Side-chain swaps in a nanobody against a DUF1840 protein

The surface this nanobody covers is made of strands, neighbouring helices and stretches of loop on a DUF1840 domain-containing protein from Comamonadaceae. All structures and binding effects described here are computed, not measured.

Target sequence: MLYRFKSRAAPDFVMLEVHARQLLDIVGKPAAPQGIITVEQIPAAIAALEAALARENTKPAAHNHDEHAVEGHDTDAEKQHVGLHQRAAPLLHMLKDSQAESKDVTWGT

Starting nanobody: QLQLVETGGGLVKPGGSLRLSCVVSGFTVSSYKMAWVRQAPGKELEWVSSIRARRGSTYYEDSVKGRFTISTDNAKNTLYLQMSSLKPEDTAVYYCARFSKYYDILDYWGQGTQVTVSS

Structure prediction before any mutation:
């Protein structure tokens, strides 16, 4: 399933459900088929994403070398080259642009 | 200019087969993760299948496993979706799409090709 993120302040983007669920969990939102981050919620969402990225910077290199952690999933090979910083960047940019323009962020499947 | 052009859609009876093609220009199909996505009338976008041709990896949505096969022909810079055992539920517009390397989001797709499965 694909998640499309939308804001009147930024271009839409689309990502795989597994990655969208990771980001929505960080922001504190359920990965429901549709949802919203209201203008009032955007500052907390940005802070949550930035905190998660800061924790990613402190992770041991051993996690990056653990091939067994992702084996057996359909997307195992896909995750090896893209980290949380890269996956979070489109949503973080949309949230910041939406904050500046006082626009909600929404998603649907 | 980047272009993705889907062909091969049409009307087919349940149990039939179709082969979709996506001719790509402006980038090398094997250098990116490629996908087929679909949208039925009044429904949300649904991921169908992905391929990383350079890595030899293919991925399928559960409802199409065993019925659909994604592949590439690198000499023709073309992505394929072989569909068999088609069901009315497979009726949708099918899009060929590319994942960005850096953000892993869908950044380019074509106009789509209609697949209609009906008695």
């Amino acid at each position: 399933m694909l998640y499309r993120f939308k804001s009147r302040a930024a271009p839409d983007f689309v990502m795989l459900e597994v990655h969208a669920r990771q980001l929505l969990d960080i922001v504190g939102k359920p990965a429901a088929p549709q949802g919203i981050i209201t203008v009032e919620q955007i500052p907390a969402a940005i802070a949550a994403l930035e905190a998660a990225l800061a924790r990613e910077n402190t992770k041991p290199a051993a996690h990056n070398h653990d091939e067994h952690a992702v084996e057996g999933h359909d997307t195992d090979a896909e995750k090896q080259h893209v980290g949380l910083h890269q996956r979070a960047a489109p949503l973080l940019h949309m949230l910041k642009d939406s904050q500046a323009e006082s626009k909600d962020v929404t998603w649907g499947t | 200019q980047l272009q993705l052009v889907e062909t091969g859609g049409g009307l087919v009876k349940p149990g039939g087969s179709l082969r979709l093609s996506c001719v790509v220009s402006g980038f090398t199909v094997s250098s990116y993760k490629m996908a087929w996505v679909r949208q039925a009338p009044g429904k949300e976008l649904e991921w169908v299948s992905s391929i990383r041709a350079r890595r030899g990896s293919t991925y399928y949505e559960d409802s199409v496993k065993g019925r659909f096969t994604i592949s590439t022909d690198n000499a023709k810079n073309t992505l394929y979706l072989q569909m068999s055992s088609l069901k009315p539920e497979d009726t949708a517009v099918y899009y060929c799409a590319r994942f960005s390397k850096y953000y892993d989001i869908l950044d380019y797709w074509g106009q789509g090709t209609q697949v209609t499965v009906s008695s």

Numbering runs sequentially along each chain, without an antibody scheme. At the start, the binder's CDR3 loop lies across the target's Phe13 to Leu16 strand and the adjacent helices. Framework residues meet target Leu2, Val14, Leu16 and Thr109, and CDR2 touches target Asp74. Each trial alters the running best and is compared with it.

1. Q: What verdict would you give A53V with D104Q for binding the target?

A: Unfavourable; predicted binding goes down. Binder Ala53 in CDR2 has no stable contact, while Asp104 in CDR3 hydrogen-bonds to target His19, rests against Val82 and forms a salt bridge with Arg87. Valine adds bulk and glutamine removes a charge, but the variant cannot be placed reliably, and neither swap can be blamed alone.

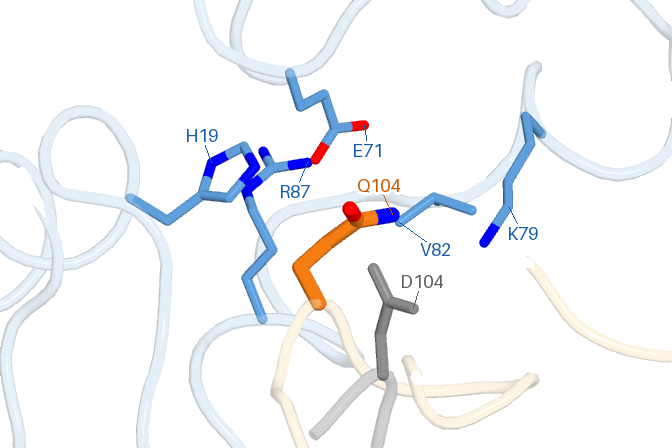
D104Q, with the old side chain gray, the new one orange, and target His19, Glu71, Lys79, Val82 and Arg87 blue. Each close-up shows one of several predicted models, with close polar atoms joined by dashes; the text follows the consensus of the predictions, so the two can differ.

2. Q: After K33E, does the binder bind the target more or less avidly?

A: Apparently neither; modelled binding looks unchanged. Binder Lys33 in CDR1 only grazes target Leu16, whereas glutamate forms a salt bridge with target Lys79. The pairing may only just repay the cost of taking both charges out of water. The starting design remains the running best.

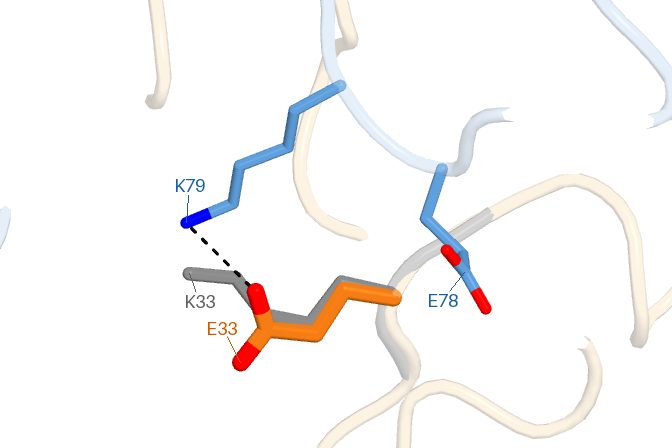
K33E with target Glu78 and Lys79, the old binder overlaid on the new pose.

3. Q: Is the interaction with the target likely to be reinforced by F99E with I105V?

A: No, it is predicted to be undermined. In the binder's CDR3, Phe99 lies against target Leu16, and Ile105 nestles among target Phe13, Val14, Met15 and Pro90. The variant has no dependable pose. Putting a charge beside leucine and trimming isoleucine could each erode this hydrophobic contact.

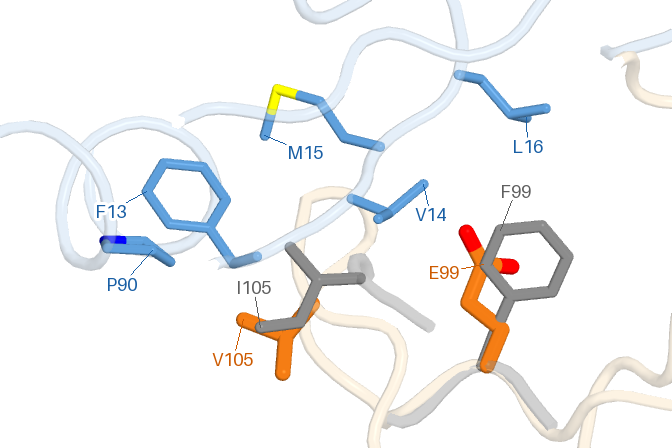
I105V and F99E overlaid on the earlier pose, with target Phe13 to Leu16 and Pro90.

4. Q: Would you expect K33E, K101E and D104Q together to help this binder engage the target?

A: Yes, they are predicted to help. Binder Gln104 lies against target His19 and Lys79, giving up aspartate's hydrogen bond and salt bridge. Binder Glu33 has no lasting contact, and CDR3 position 101 goes from brushing target Val82 to sitting near the like-charged Asp76. The pose shifts, parting binder Trp47 and Phe99 from target Leu16, and binder Leu106 from target Leu2. These contacts do not explain the gain, but the original salt bridge appears dispensable. All three swaps enter the running best.

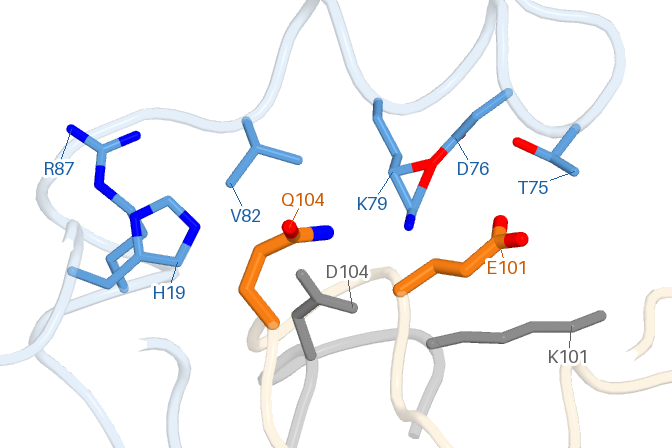
D104Q and K101E with target His19, Thr75, Asp76, Lys79, Val82 and Arg87.

5. Q: Which tag fits the Y103L variant: better, worse or tie?

A: Worse, by a wide predicted margin. Binder Tyr103 in CDR3 covers Ala89 and Pro90 on a target helix, and with leucine no convincing complex emerges. Aromatic rings stack well on proline, so this patch probably needs a broad, flat face that leucine lacks.

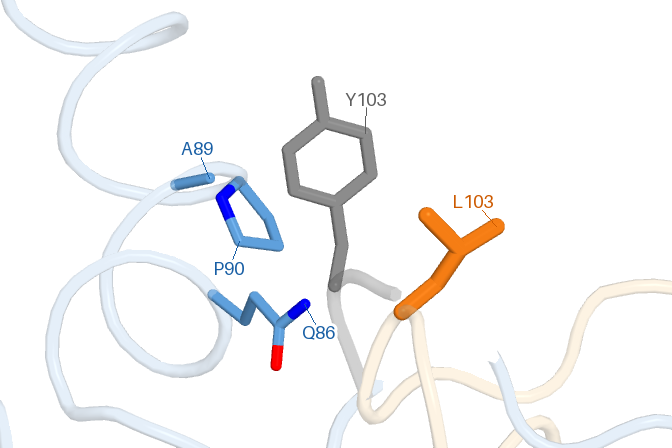
Y103L with target Gln86, Ala89 and Pro90.

6. Q: For binding to the target, is R55H with E101V an upgrade or a downgrade?

A: A predicted downgrade. Binder Arg55 in CDR2 has no regular partner, while histidine touches and hydrogen-bonds to target Asp74. Binder Val101 removes the like charge near target Asp76 and skims Asp74, Thr75 and Val82. Both changes look helpful locally, so the contacts leave the loss unexplained.

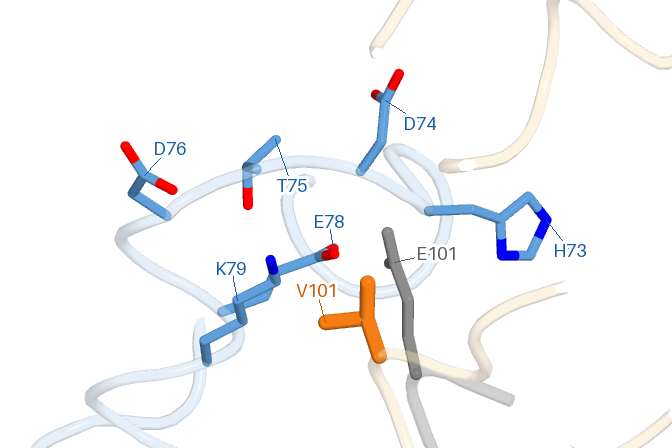
E101V with target His73 to Asp76, Glu78 and Lys79.

7. Q: What verdict would you give L106V for binding the target?

A: Strongly unfavourable; computed binding drops sharply. Binder Leu106 in CDR3 presses against target Val14, and their backbones share a hydrogen bond. The valine variant finds no clear placement. Although valine keeps the same backbone groups, its shorter side chain may not reach far enough to support this pairing.

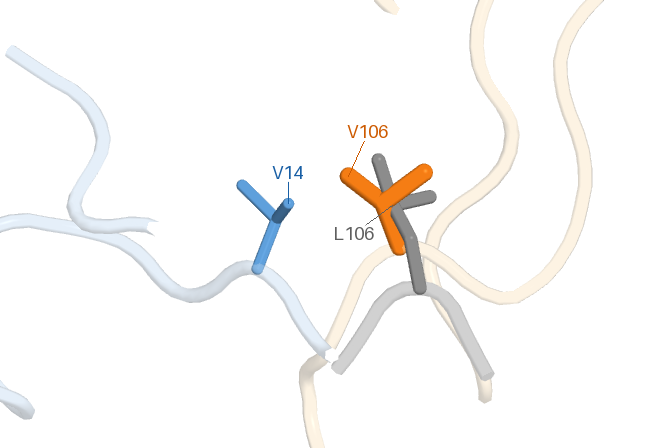
L106V with target Val14.

8. Q: After S57L, does the binder hold the target more or less avidly?

A: Less avidly, the prediction suggests. Neither serine nor leucine at this CDR2 position keeps in touch with the target, so the interface offers no explanation. A larger, greasier side chain might disturb the binder's own loop.

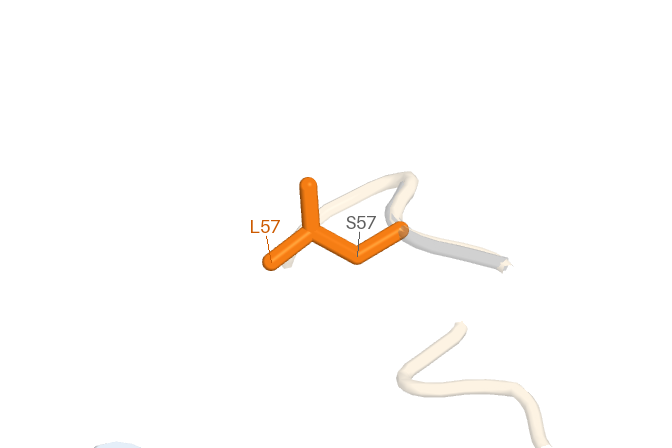
S57L, the old binder overlaid on the new pose, with no target residue near enough to draw.

9. Q: Is the interaction likely to be reinforced by T28S with R52N?

A: Yes, it is modelled as reinforced. Binder positions 28 in CDR1 and 52 in CDR2 make no persistent target contact before or after. The effect may be indirect, through loop shape or reduced positive charge, and cannot be assigned to either swap. Both are carried forward.

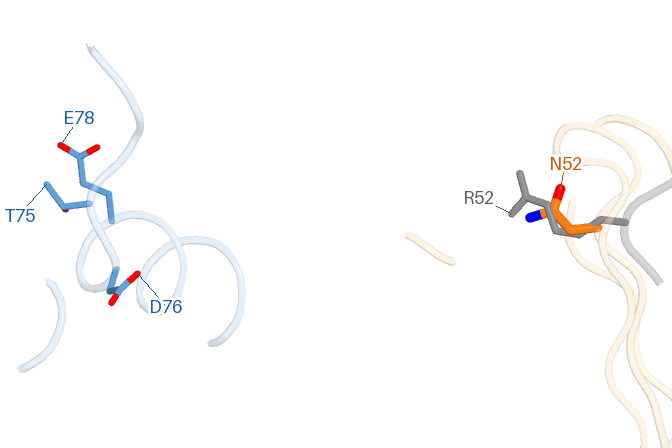
R52N with target Thr75, Asp76 and Glu78.

10. Q: Would you expect Y102H with Q104V to help the binder engage the target?

A: No, the pair is expected to hinder engagement severely. In CDR3, binder Tyr102 leans on target Gln86 and binder Gln104 on target His19. The variant's position on the target is uncertain. Histidine offers a smaller ring and valine lacks glutamine's reach and polarity, so either could loosen these helix contacts.

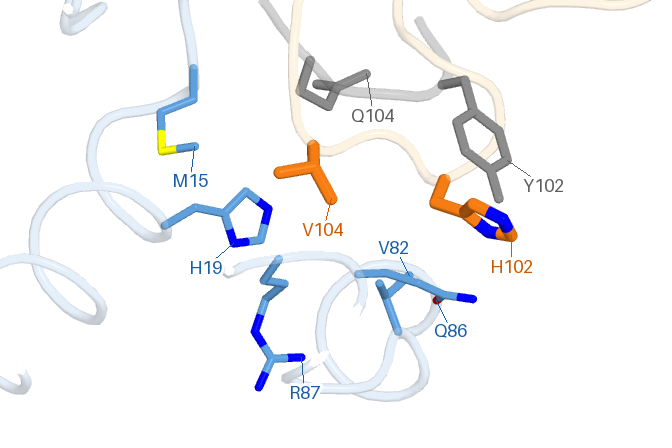
Q104V and Y102H with target Met15, His19, Val82, Gln86 and Arg87.

11. Q: Would you tag Y102N with I105F as better, worse or a tie?

A: Far worse in the prediction, with no trustworthy pose. Asparagine removes the binder ring that meets target Gln86. Phenylalanine puts a rigid ring where binder Ile105 fits between the target strand and Pro90, possibly crowding the site. The two effects cannot be separated.

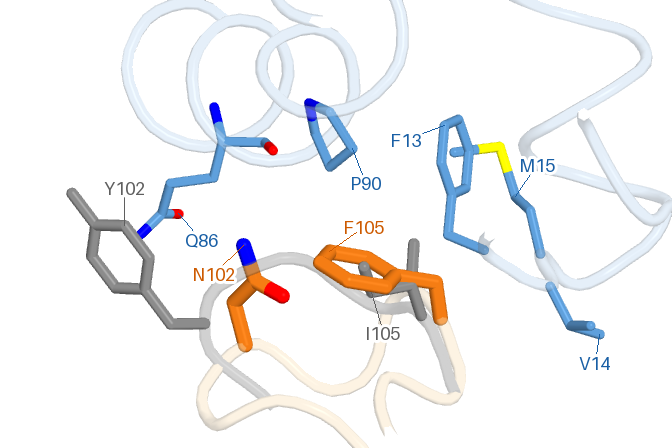
I105F and Y102N overlaid on the earlier pose, with target Phe13 to Met15, Gln86 and Pro90.

12. Q: Is the combination of Y102L, I105W and L106V an upgrade or a downgrade for binding?

A: A steep computed downgrade. The original residues cover target Gln86, Phe13 to Met15 and Pro90, and their replacements yield no reliable arrangement. L106V is already very damaging alone in trial 7, so this result says little about the other two swaps.

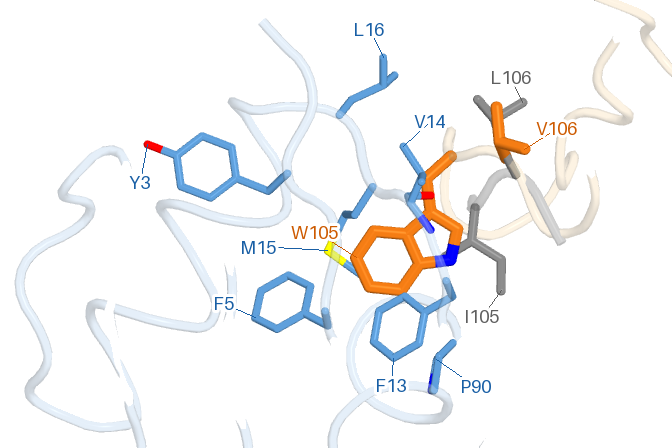
I105W and L106V overlaid on the earlier pose, with target Tyr3, Phe5, Phe13 to Leu16 and Pro90.

13. Q: What verdict would you give Y102F, Q104R and L106I together?

A: Neutral; predicted binding is flat. Binder Phe102 still meets target Gln86, suggesting that tyrosine's hydroxyl is dispensable. Binder Ile106 preserves both the packing and the backbone hydrogen bond with target Val14. Binder Arg104 trades a firm contact with target His19 for glancing ones with Met15, Leu16, His19, Lys79 and Arg87, while framework Trp109 gains contact with target Phe13. The swaps are tolerated as a set but not kept.

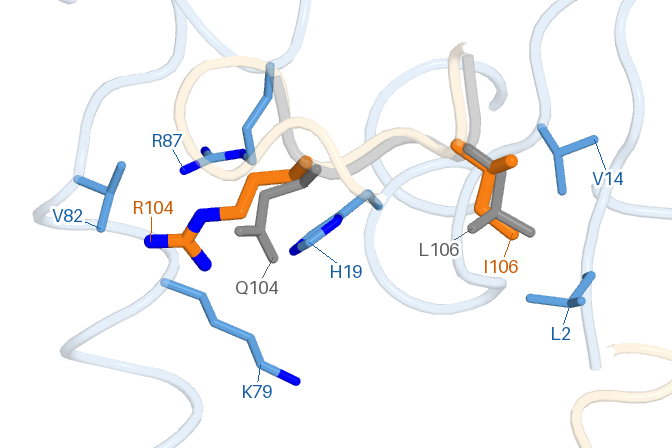
Q104R and L106I with target Leu2, Val14, His19, Lys79, Val82 and Arg87.

14. Q: After Y103Q, I105W and L106W, does the binder bind more or less avidly?

A: Much less avidly, as modelled, and no clear pose remains. Glutamine takes away the binder ring over target Ala89 and Pro90, while two tryptophans replace the aliphatic side chains along the target strand around Val14. Lost stacking and overcrowding are both plausible causes.

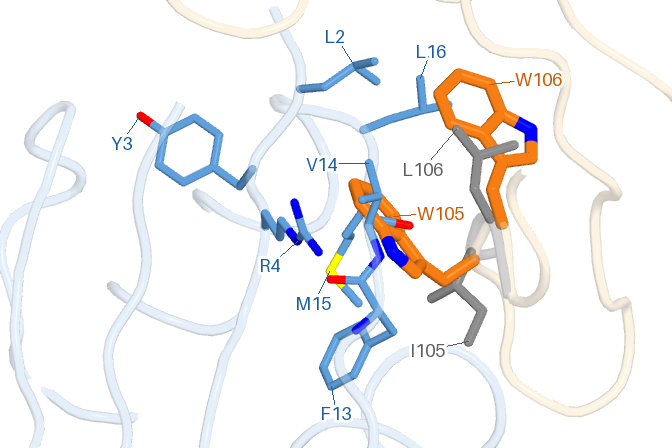
I105W and L106W overlaid on the earlier pose, with target Leu2 to Arg4 and Phe13 to Leu16.

15. Q: Is the interaction likely to be reinforced by A53V with Q104F?

A: No, it is predicted to be badly undermined. Binder Ala53 has no consistent partner, binder Gln104 rests on target His19, and the variant cannot be positioned with confidence. A bulky nonpolar ring may suit that polar spot poorly. However, A53V also features in the loss in trial 1 and could contribute here.

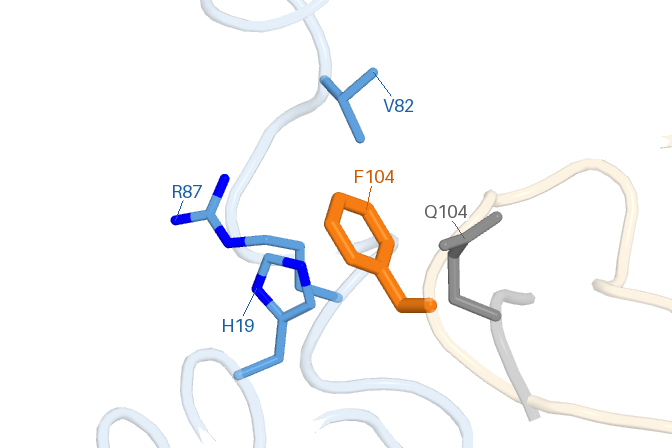
Q104F with target His19, Val82 and Arg87.

16. Q: Would you expect S100D to help the binder engage the target?

A: Yes, by prediction it should help. Neither serine nor aspartate at this CDR3 position holds a target contact, but binder Trp109 now settles against target Phe13. Aspartate may act indirectly, by adjusting the loop's shape or the binder's charge. The swap joins the running best.

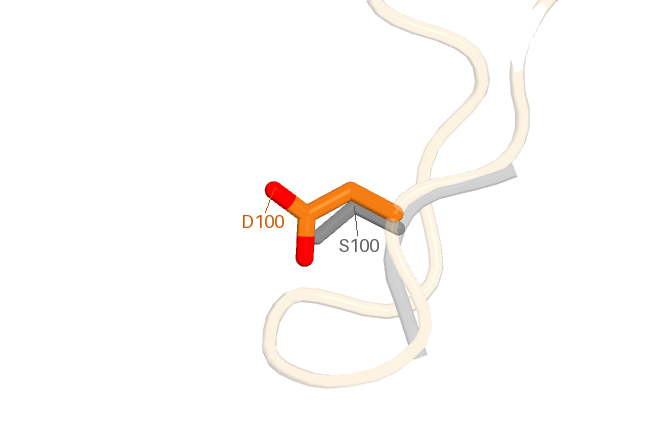
S100D, with no target residue close enough to draw.

17. Q: Which tag suits the I105R variant: better, worse or tie?

A: Worse, with a large predicted loss. Binder Ile105 occupies the hydrophobic patch of target Phe13, Val14, Met15 and Pro90, and arginine leaves no credible pose. Burying a long, charged side chain among nonpolar neighbours is probably too costly.

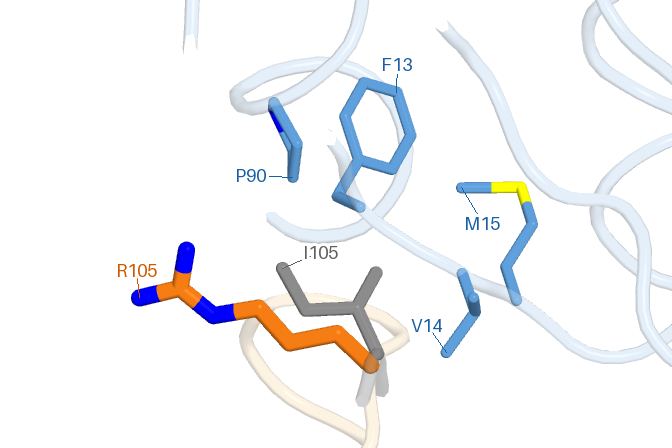
I105R with target Phe13, Val14, Met15 and Pro90.

18. Q: For binding, is Y102G with L106Q an upgrade or a downgrade?

A: A major predicted downgrade, with the complex poorly defined. Glycine removes the binder side chain that meets target Gln86 and may make CDR3 more flexible. Glutamine brings a polar amide to the position beside target Val14. Either could account for the loss.

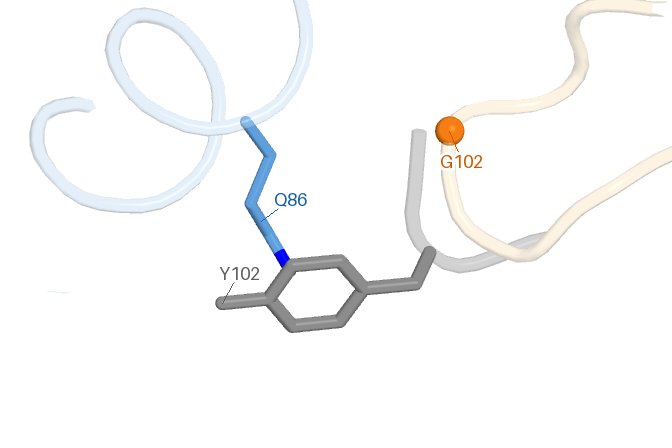
Y102G overlaid on the earlier pose, with target Gln86.

19. Q: What verdict would you give I105L for binding the target?

A: Very unfavourable; computed binding falls steeply. Leucine still touches target Phe13, Met15 and Pro90 but loses Val14. In the binder framework, Leu45 loses its backbone hydrogen bond to target Thr109, and Trp109 leaves target Phe13. Leucine matches isoleucine in size but branches farther from the backbone, so exact shape seems to matter here, perhaps for seating the whole binder.

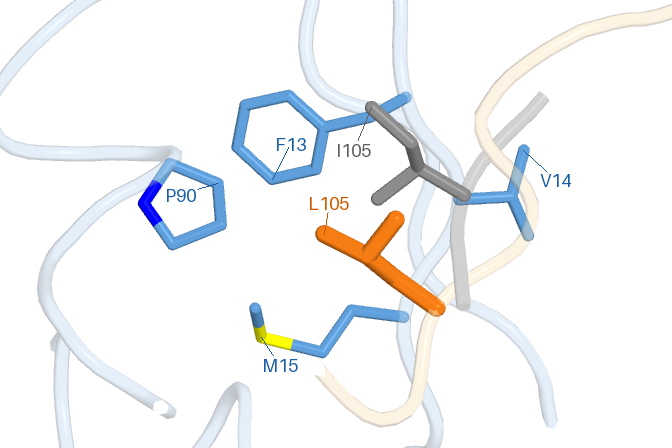
I105L with target Phe13, Val14, Met15 and Pro90.

The overall best design comes from trial 16 and carries T28S, K33E, R52N, S100D, K101E and D104Q. It is predicted to bind far better than the start, although its modelled interface is only moderately certain.

Final nanobody: QLQLVETGGGLVKPGGSLRLSCVVSGFSVSSYEMAWVRQAPGKELEWVSSINARRGSTYYEDSVKGRFTISTDNAKNTLYLQMSSLKPEDTAVYYCARFDEYYQILDYWGQGTQVTVSS

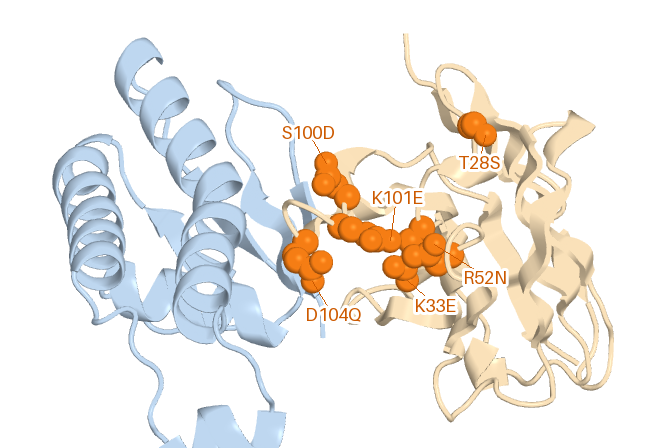
The whole final complex, with the target pale blue, the binder pale orange and the side chains that differ from the start as orange spheres.

What does this target want from a binder? The predictions favour a closely fitted CDR3 along its hydrophobic strand and nearby helices. Binder position 105 prefers isoleucine against target Phe13, Val14, Met15 and Pro90, and position 103 prefers tyrosine over target Ala89 and Pro90. Binder position 106 suits leucine, or probably isoleucine, with its backbone bonded to target Val14. A six-membered aromatic ring at binder 102 and a long polar side chain at 104 appear to suit target Gln86 and His19 respectively, though that evidence comes from combined swaps.

The binder framework, untested by swaps, completes the interface. Its Val37, Leu45 and Trp47 gather around target Leu2, its Glu44 and Leu45 meet target Thr109, and its Trp109 covers target Arg4 and Asp12 to Val14.

The predictions disfavour leucine or arginine at binder 105, leucine at 103 and valine at 106, and new polar contacts at the rim bring no assured gain. They favour preserving the hydrophobic centre while tuning the loop positions around it. Every retained step makes the binder more negative, but K33E alone is neutral and the variant containing F99E is worse, so added negative charge is not enough by itself.